Designing a nanobody against the copper chaperone PCu(A)C

The target is the copper chaperone PCu(A)C from Acidisphaera: MTVRPRFRQVRGRAARALFATGAAALIGTAALAAEPGLTVTDGWLRVIIAGRPAAGYFTVRNDGATPRVLNGARSPACGSLMLHRSTEAGGQERMEMVATATVPAHGTLRFTPGDYHLMCMQPTAAVRPGAKVPVTLTFADGGTVSGNFMVRGAKGQ

The starting nanobody, numbered sequentially along its chain, is: QVQLQESGGGLVQAGGSLRLSCTYSGQIKSRYPMGWFRQAPGKERETVATISSSGSSTQYADAVKGRFTISRDNAKDTVYLEMNSLKPEDTAVYYCASWYLGPGDILYDNWGQGTQVTVSS

Here is the predicted structure of the unmutated complex.
Amino acid sequence: MTVRPRFRQVRGRAARALFATGAAALIGTAALAAEPGLTVTDGWLRVIIAGRPAAGYFTVRNDGATPRVLNGARSPACGSLMLHRSTEAGGQERMEMVATATVPAHGTLRFTPGDYHLMCMQPTAAVRPGAKVPVTLTFADGGTVSGNFMVRGAKGQ
Amino acid sequence: QVQLQESGGGLVQAGGSLRLSCTYSGQIKSRYPMGWFRQAPGKERETVATISSSGSSTQYADAVKGRFTISRDNAKDTVYLEMNSLKPEDTAVYYCASWYLGPGDILYDNWGQGTQVTVSS
């Protein structure tokens, strides 16, 4: 025996406006911008021919007790920003894509000509000598660190 | 002097598969890293997958991991992108590219013309 109840909506006319006392928003202006234990310094991009890819260089210091694994980079000034390493084999320099680069615990990692570098592919017009370009480095643990990279012409100045 | 030629694009239903090929000629040799990139309407070009010069190391965008496979056959001067389990959000123009550090520390990139991939729901 199944009985389907009929119910009618009764309109209440006694609506009381409750005062919503606004929660006091204690808005601290604390900026939590820095990634603990990671610092990027000496960031620069090398532009030799306008419109061609730019090479990126920097130093990252890890003051923490565990190694940190750099696994990417991005910039609004680059269509793609990828990690590479140059090595010499048999008297010939070779450039190869790398997935990661490790910053040792209590150590540094340098991206320097002839070794590790970033490739900024399809650079925008913002990538010109004398400008500064924001670059964000990404880590396998989800951490990031950012810096403004100085754009330099041939010969690094 | 250097040419990259994509092929294999087209219209495919969601859940389908497609294989892109990129044949390269000129001064590009098996010594350079290569990759696939895509650009959807109104979006910036993004990396899809990259492959080292020997083919021993690959990287994928998170959105395509487990669905796409990049490979290369250096004897045929060809890079492939096997695309499985395609989704409407994979709709884009797909570009093949190579890049290298040339004499005088000049960085070079070379791009194909692109091939359209359209995934219908």

Every structure and outcome here reflects a computer model's view of the interface, not a laboratory measurement.

Is G104A/L107M an upgrade over the starting design? In the binder's CDR3 loop, Gly104 grazes target Ile48, while Leu107 rests on target Pro53, Ala54, Ala55 and Met119.

Prediction: No, it's a sideways move, and the starting design stays. Ala104 remains peripheral, and Met107 trades target Ala54 for His117, probably an even hydrophobic exchange. Binder Asp105 loses its salt bridge to target Arg46.

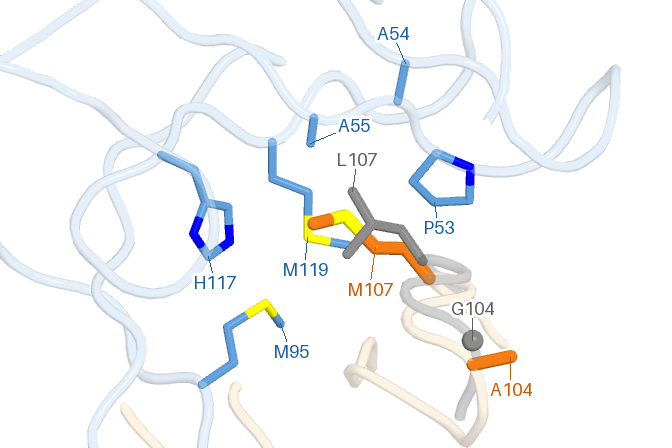
G104A/L107M near target Pro53, Ala55, His117 and Met119, with old side chains gray, new ones orange and target residues blue. Dashes in these pictures mark polar contacts in a single prediction; the text counts only contacts that most of the models share.

Would D109L change how the nanobody binds? Asp109, in CDR3, lies against target Pro53 and Met121.

Prediction: No, modelled binding is essentially the same, and the mutant is set aside. Leucine touches the same pair, so removing the charge seems insufficient to help.

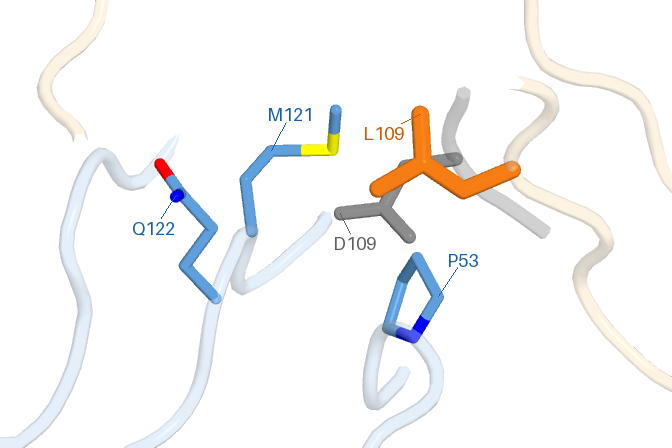
D109L beside target Pro53, Met121 and Gln122.

Does Y108F outperform the starting design? Tyr108, in CDR3, leans on target Arg52.

Prediction: No, it is on par, and tyrosine stays. Phenylalanine keeps the contact, suggesting that the hydroxyl contributes little.

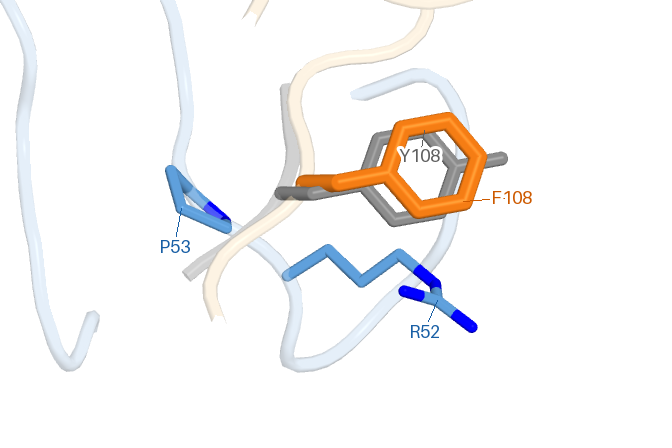
Y108F beside target Arg52 and Pro53.

Is S57T an upgrade? Ser57, in the binder's CDR2, only brushes target Met97.

Prediction: Yes, and this mutant becomes the best design so far. Threonine settles against Met97, although binder Gln59 loses its hydrogen bond to the backbone of target Val98. The added methyl group plausibly suits this nonpolar patch.

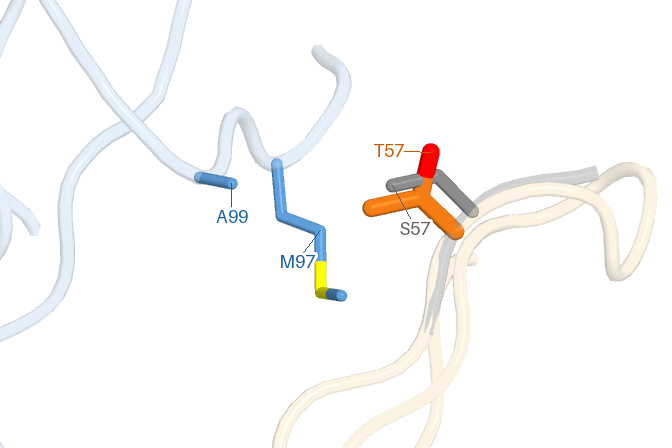
S57T near target Met97 and Ala99.

Would adding T50F/I51F alter binding? In CDR2, Thr50 sits against target Met97, which Ile51 scarcely reaches.

Prediction: No, essentially no change is expected, and neither substitution is kept. Phe50 retains Met97, while Phe51 has no stable partner. Gains elsewhere, including binder Phe37 against target Met82, may offset lost packing between binder Arg45 and target Gln122.

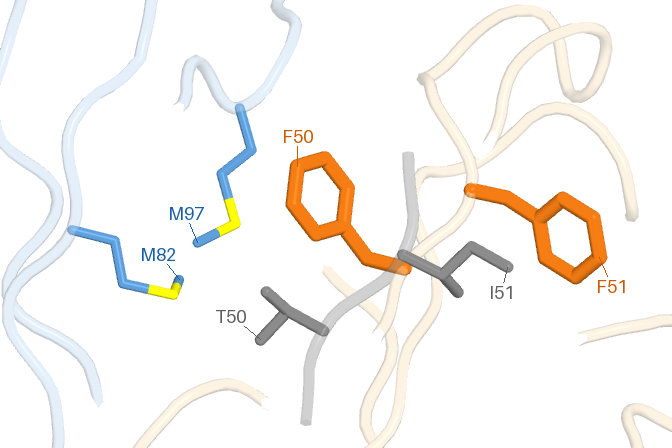
T50F/I51F near target Met82 and Met97.

Does I106D/D109M outperform the best design so far? Binder Ile106 touches target Ile48 and Ile49, and binder Asp109 touches target Pro53 and Met121.

Prediction: It does, and both substitutions carry forward. Asp106 keeps only Ile48, while Met109 keeps both partners. Binder Trp99 shifts its packing from target Met82 and His84 to Met97. Methionine may suit its nonpolar neighbours, and aspartate the nearby target Arg52, but neither can be credited alone.

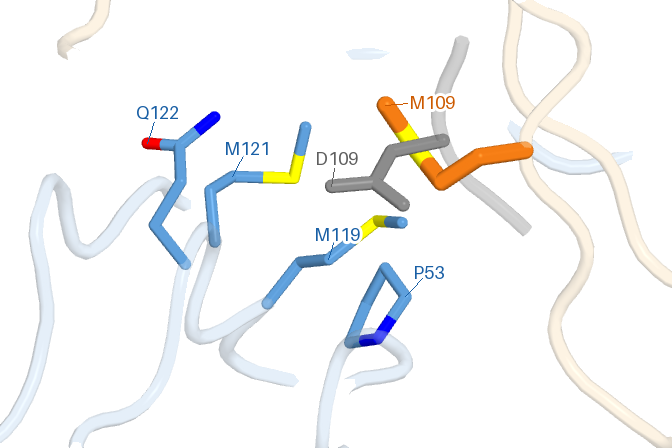
D109M beside target Pro53, Met119 and Met121.

Is T50Y an upgrade? Binder Thr50 now contacts both Met82 and Met97 of the target.

Prediction: No, it's a downgrade and is dropped. Tyrosine keeps both, reaches target Met121 and hydrogen-bonds to target Ser80. However, binder Phe37, Thr47 and Trp99 each lose a contact, so its gains may come at its neighbours' expense.

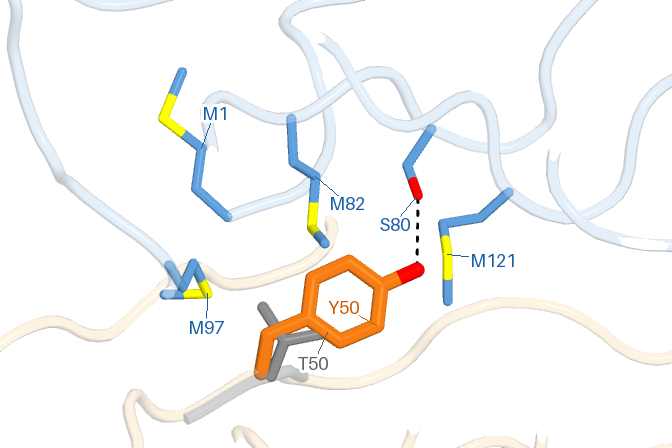
T50Y among target Ser80, Met82, Met97 and Met121.

Would T50I, replacing that same threonine against target Met82 and Met97, make any difference?

Prediction: Yes, computed binding is far weaker, so threonine stays. Isoleucine touches both methionines, while Met97 loses binder Gln59 and Trp99 and gains Thr57. These small shifts do not readily explain so large a drop.

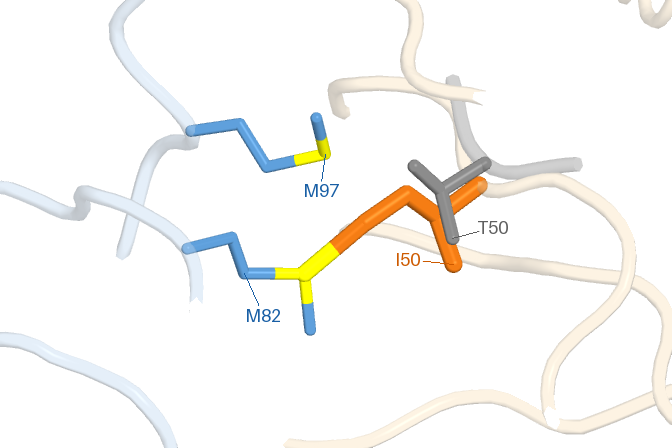
T50I beside target Met82 and Met97.

Does W99L outperform the best design so far? Trp99, in CDR3, hydrogen-bonds to target His84 and lies among target Met95, Met97, Met119 and Met121.

Prediction: No, it underperforms badly and is discarded. The model cannot place this mutant reliably. Leucine lacks both the broad ring and the hydrogen-bond donor of tryptophan, so an anchor is probably lost.

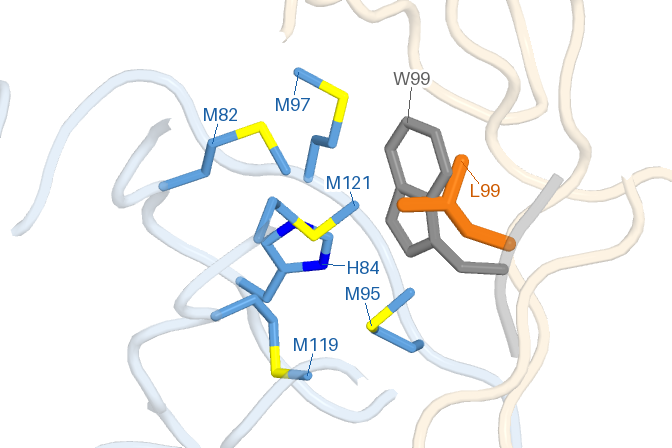
W99L with target His84, Met95, Met97, Met119 and Met121.

Is T50P/D106Y an upgrade? Binder Thr50 meets target Met82 and Met97, and binder Asp106 meets target Ile48.

Prediction: No, it's a sideways move and is not kept. Proline holds both methionines, and tyrosine adds target Ile49 and a hydrogen bond to target Arg52. Binder Pro33 and Trp99 let go of Met97, so gains and losses may cancel.

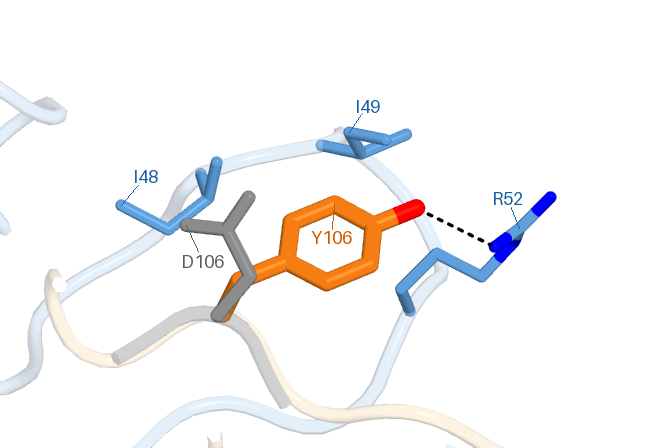
D106Y beside target Ile48, Ile49 and Arg52.

Would L101F/L107K change binding? In CDR3, Leu101 rests on target Glu93 and Met95, and Leu107 on target Pro53, Ala55 and Met95.

Prediction: Yes, much weaker binding is expected, and the pair is rejected. No dependable bound arrangement emerges. Burying lysine's charge in a nonpolar patch could be costly, though phenylalanine's bulk could also be responsible.

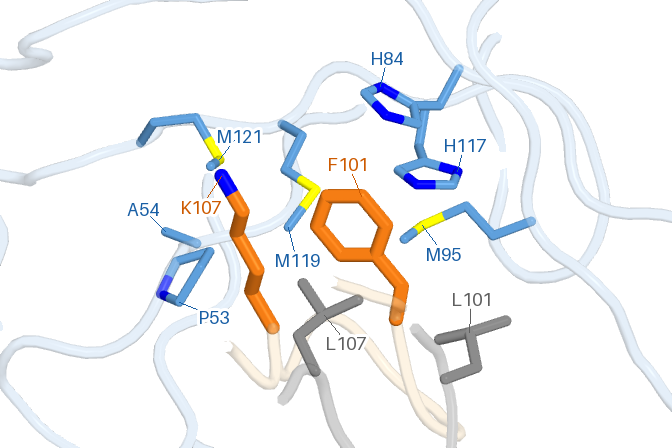
L101F/L107K laid onto the earlier design's pose, near target Pro53, Met95, His117 and Met119.

Does L107A outperform the best design so far? It shortens the binder leucine that touches target Pro53, Ala55 and Met95.

Prediction: It does, and it carries forward. Alanine contacts target Pro53 and Met119. Binder Leu101 now reaches target His117, binder Asp105 hydrogen-bonds to target Tyr57, and binder Trp99 trades target Met119 for Met82. A smaller side chain may let the loop settle more favorably.

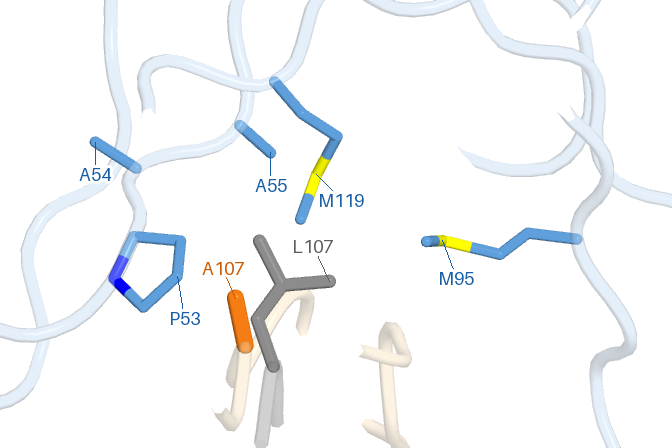
L107A near target Pro53, Ala55, Met95 and Met119.

Is T50I/Y100W an upgrade? Binder Thr50 still lies on target Met82 and Met97, while Tyr100 in CDR3 skims target Met95 and Met119.

Prediction: No, it's a downgrade, and both are dropped. Ile50 keeps its two partners, and Trp100 only grazes Met95. The earlier T50I result makes isoleucine the likelier cause, though this pair cannot establish that.

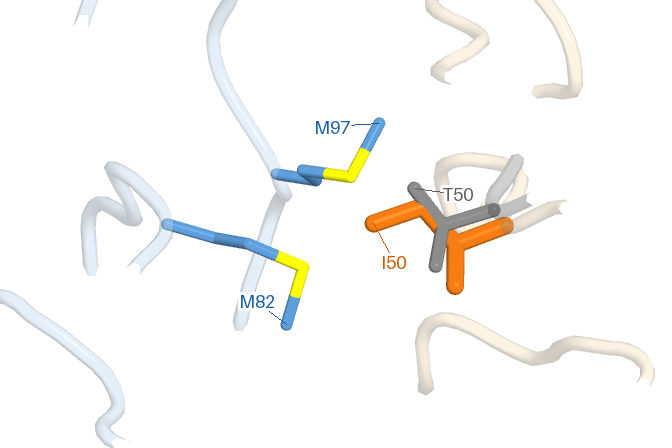
T50I with target Met82 and Met97.

Would P33L affect binding? Pro33, in the binder's CDR1, sits against target Met97.

Prediction: Yes, modelled binding weakens, so proline stays. Leucine spreads across target Met95, Glu96 and Met97, but binder Phe37 and Arg45 lose interactions with target Gln122, and binder Thr50 leaves target Met82. The extra bulk may nudge the nanobody out of position.

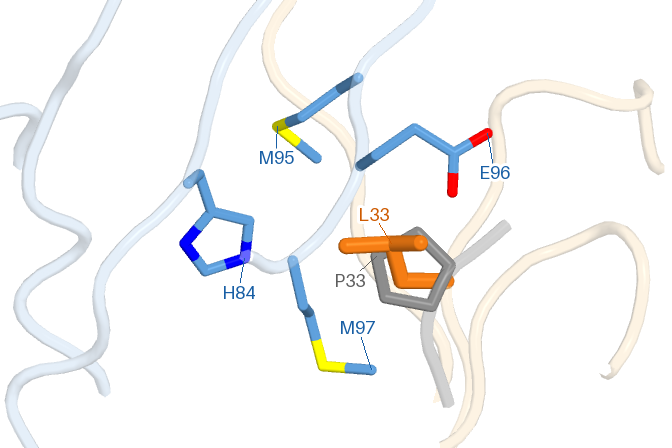
P33L near target Met95, Glu96 and Met97.

Does P33Y, replacing the same proline against target Met97, outperform the best design so far?

Prediction: No, it underperforms by a wide margin and is discarded. The model finds no convincing placement. Together with leucine's result, this suggests limited room or a need for proline's rigid backbone.

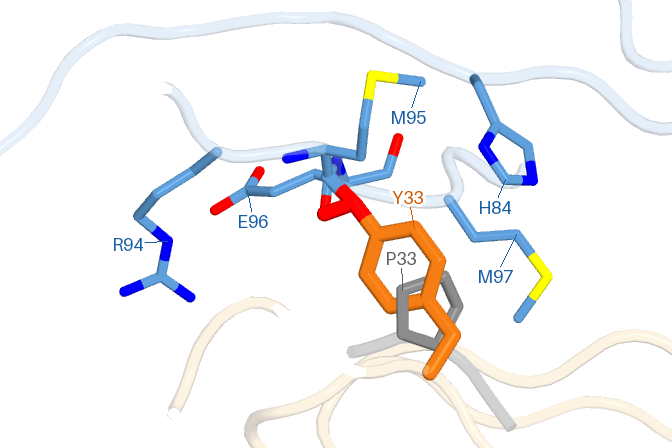
P33Y with target His84, Met95, Glu96 and Met97.

Is S53N an upgrade? Ser53, in CDR2, hydrogen-bonds to target Glu96 through both backbone and side chain.

Prediction: No, it's a sideways move, and serine stays. Asparagine rests against Glu96 and bonds to the backbone of target Met95, apparently a comparable polar arrangement.

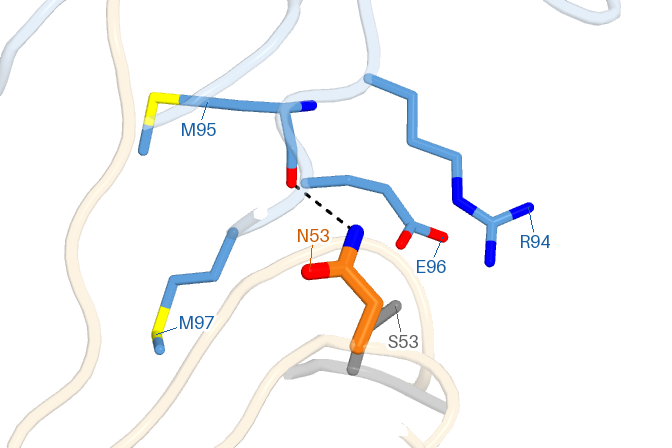
S53N beside target Met95 and Glu96.

Would G102V make the nanobody bind differently? Gly102, in CDR3, has no lasting contact with the target.

Prediction: No, computed binding is about the same, and glycine stays. Valine finds no partner either, which probably explains the tolerance, even though binder Asp105 gains contacts with target Arg46 and Pro113.

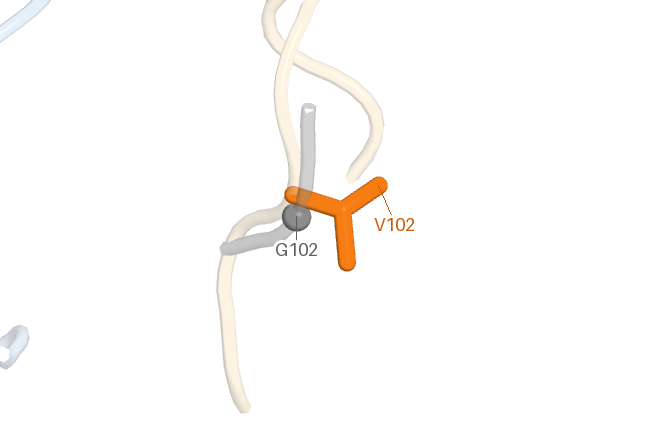
G102V, with no target residue close enough to be drawn.

The best design overall carries S57T/I106D/L107A/D109M. It has a confidently modelled interface and is predicted to bind far better than the start. Its sequence is: QVQLQESGGGLVQAGGSLRLSCTYSGQIKSRYPMGWFRQAPGKERETVATISSSGSTTQYADAVKGRFTISRDNAKDTVYLEMNSLKPEDTAVYYCASWYLGPGDDAYMNWGQGTQVTVSS

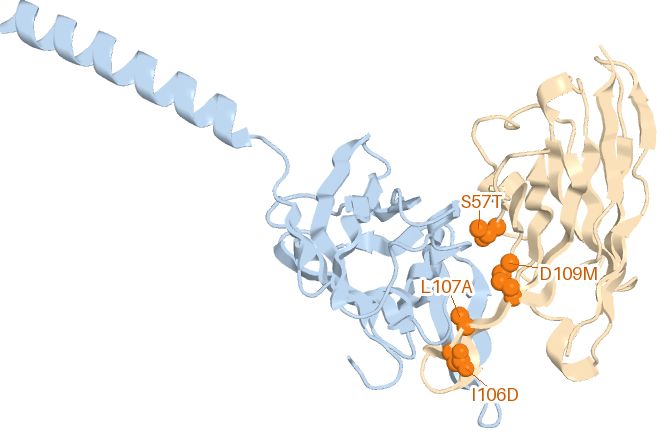
The final complex, with the target pale blue, the binder pale orange and side chains that differ from the start as orange spheres.

Against this target, the predictions favor a close fit to a methionine-rich surface. Binder Trp99 appears central, touching target Met82 and Met121 and hydrogen-bonding to His84. Around target Met97 and Ala99, compact binder residues are favored: Pro33, Thr50 and Thr57. In CDR3, Leu101 covers target Met95 and His117, and a small Ala107 fits by target Pro53. Binder Asp106 and Met109 are favored as a pair, the first forming a salt bridge with target Arg52 in the final model and the second lying on target Pro53 and Met121. Polar binder residues complete the interface, with Arg45, Thr47, Ser53 and Asp105 hydrogen-bonding to target Gln122, Ser80, Glu96 and Tyr57, respectively.

The predictions argue against shrinking binder Trp99 to leucine, enlarging Pro33, placing isoleucine or tyrosine at position 50, or combining Phe101 with Lys107. They favor judging each side chain by its effect on the whole interface, since one that touches more of the target can still leave the design worse off.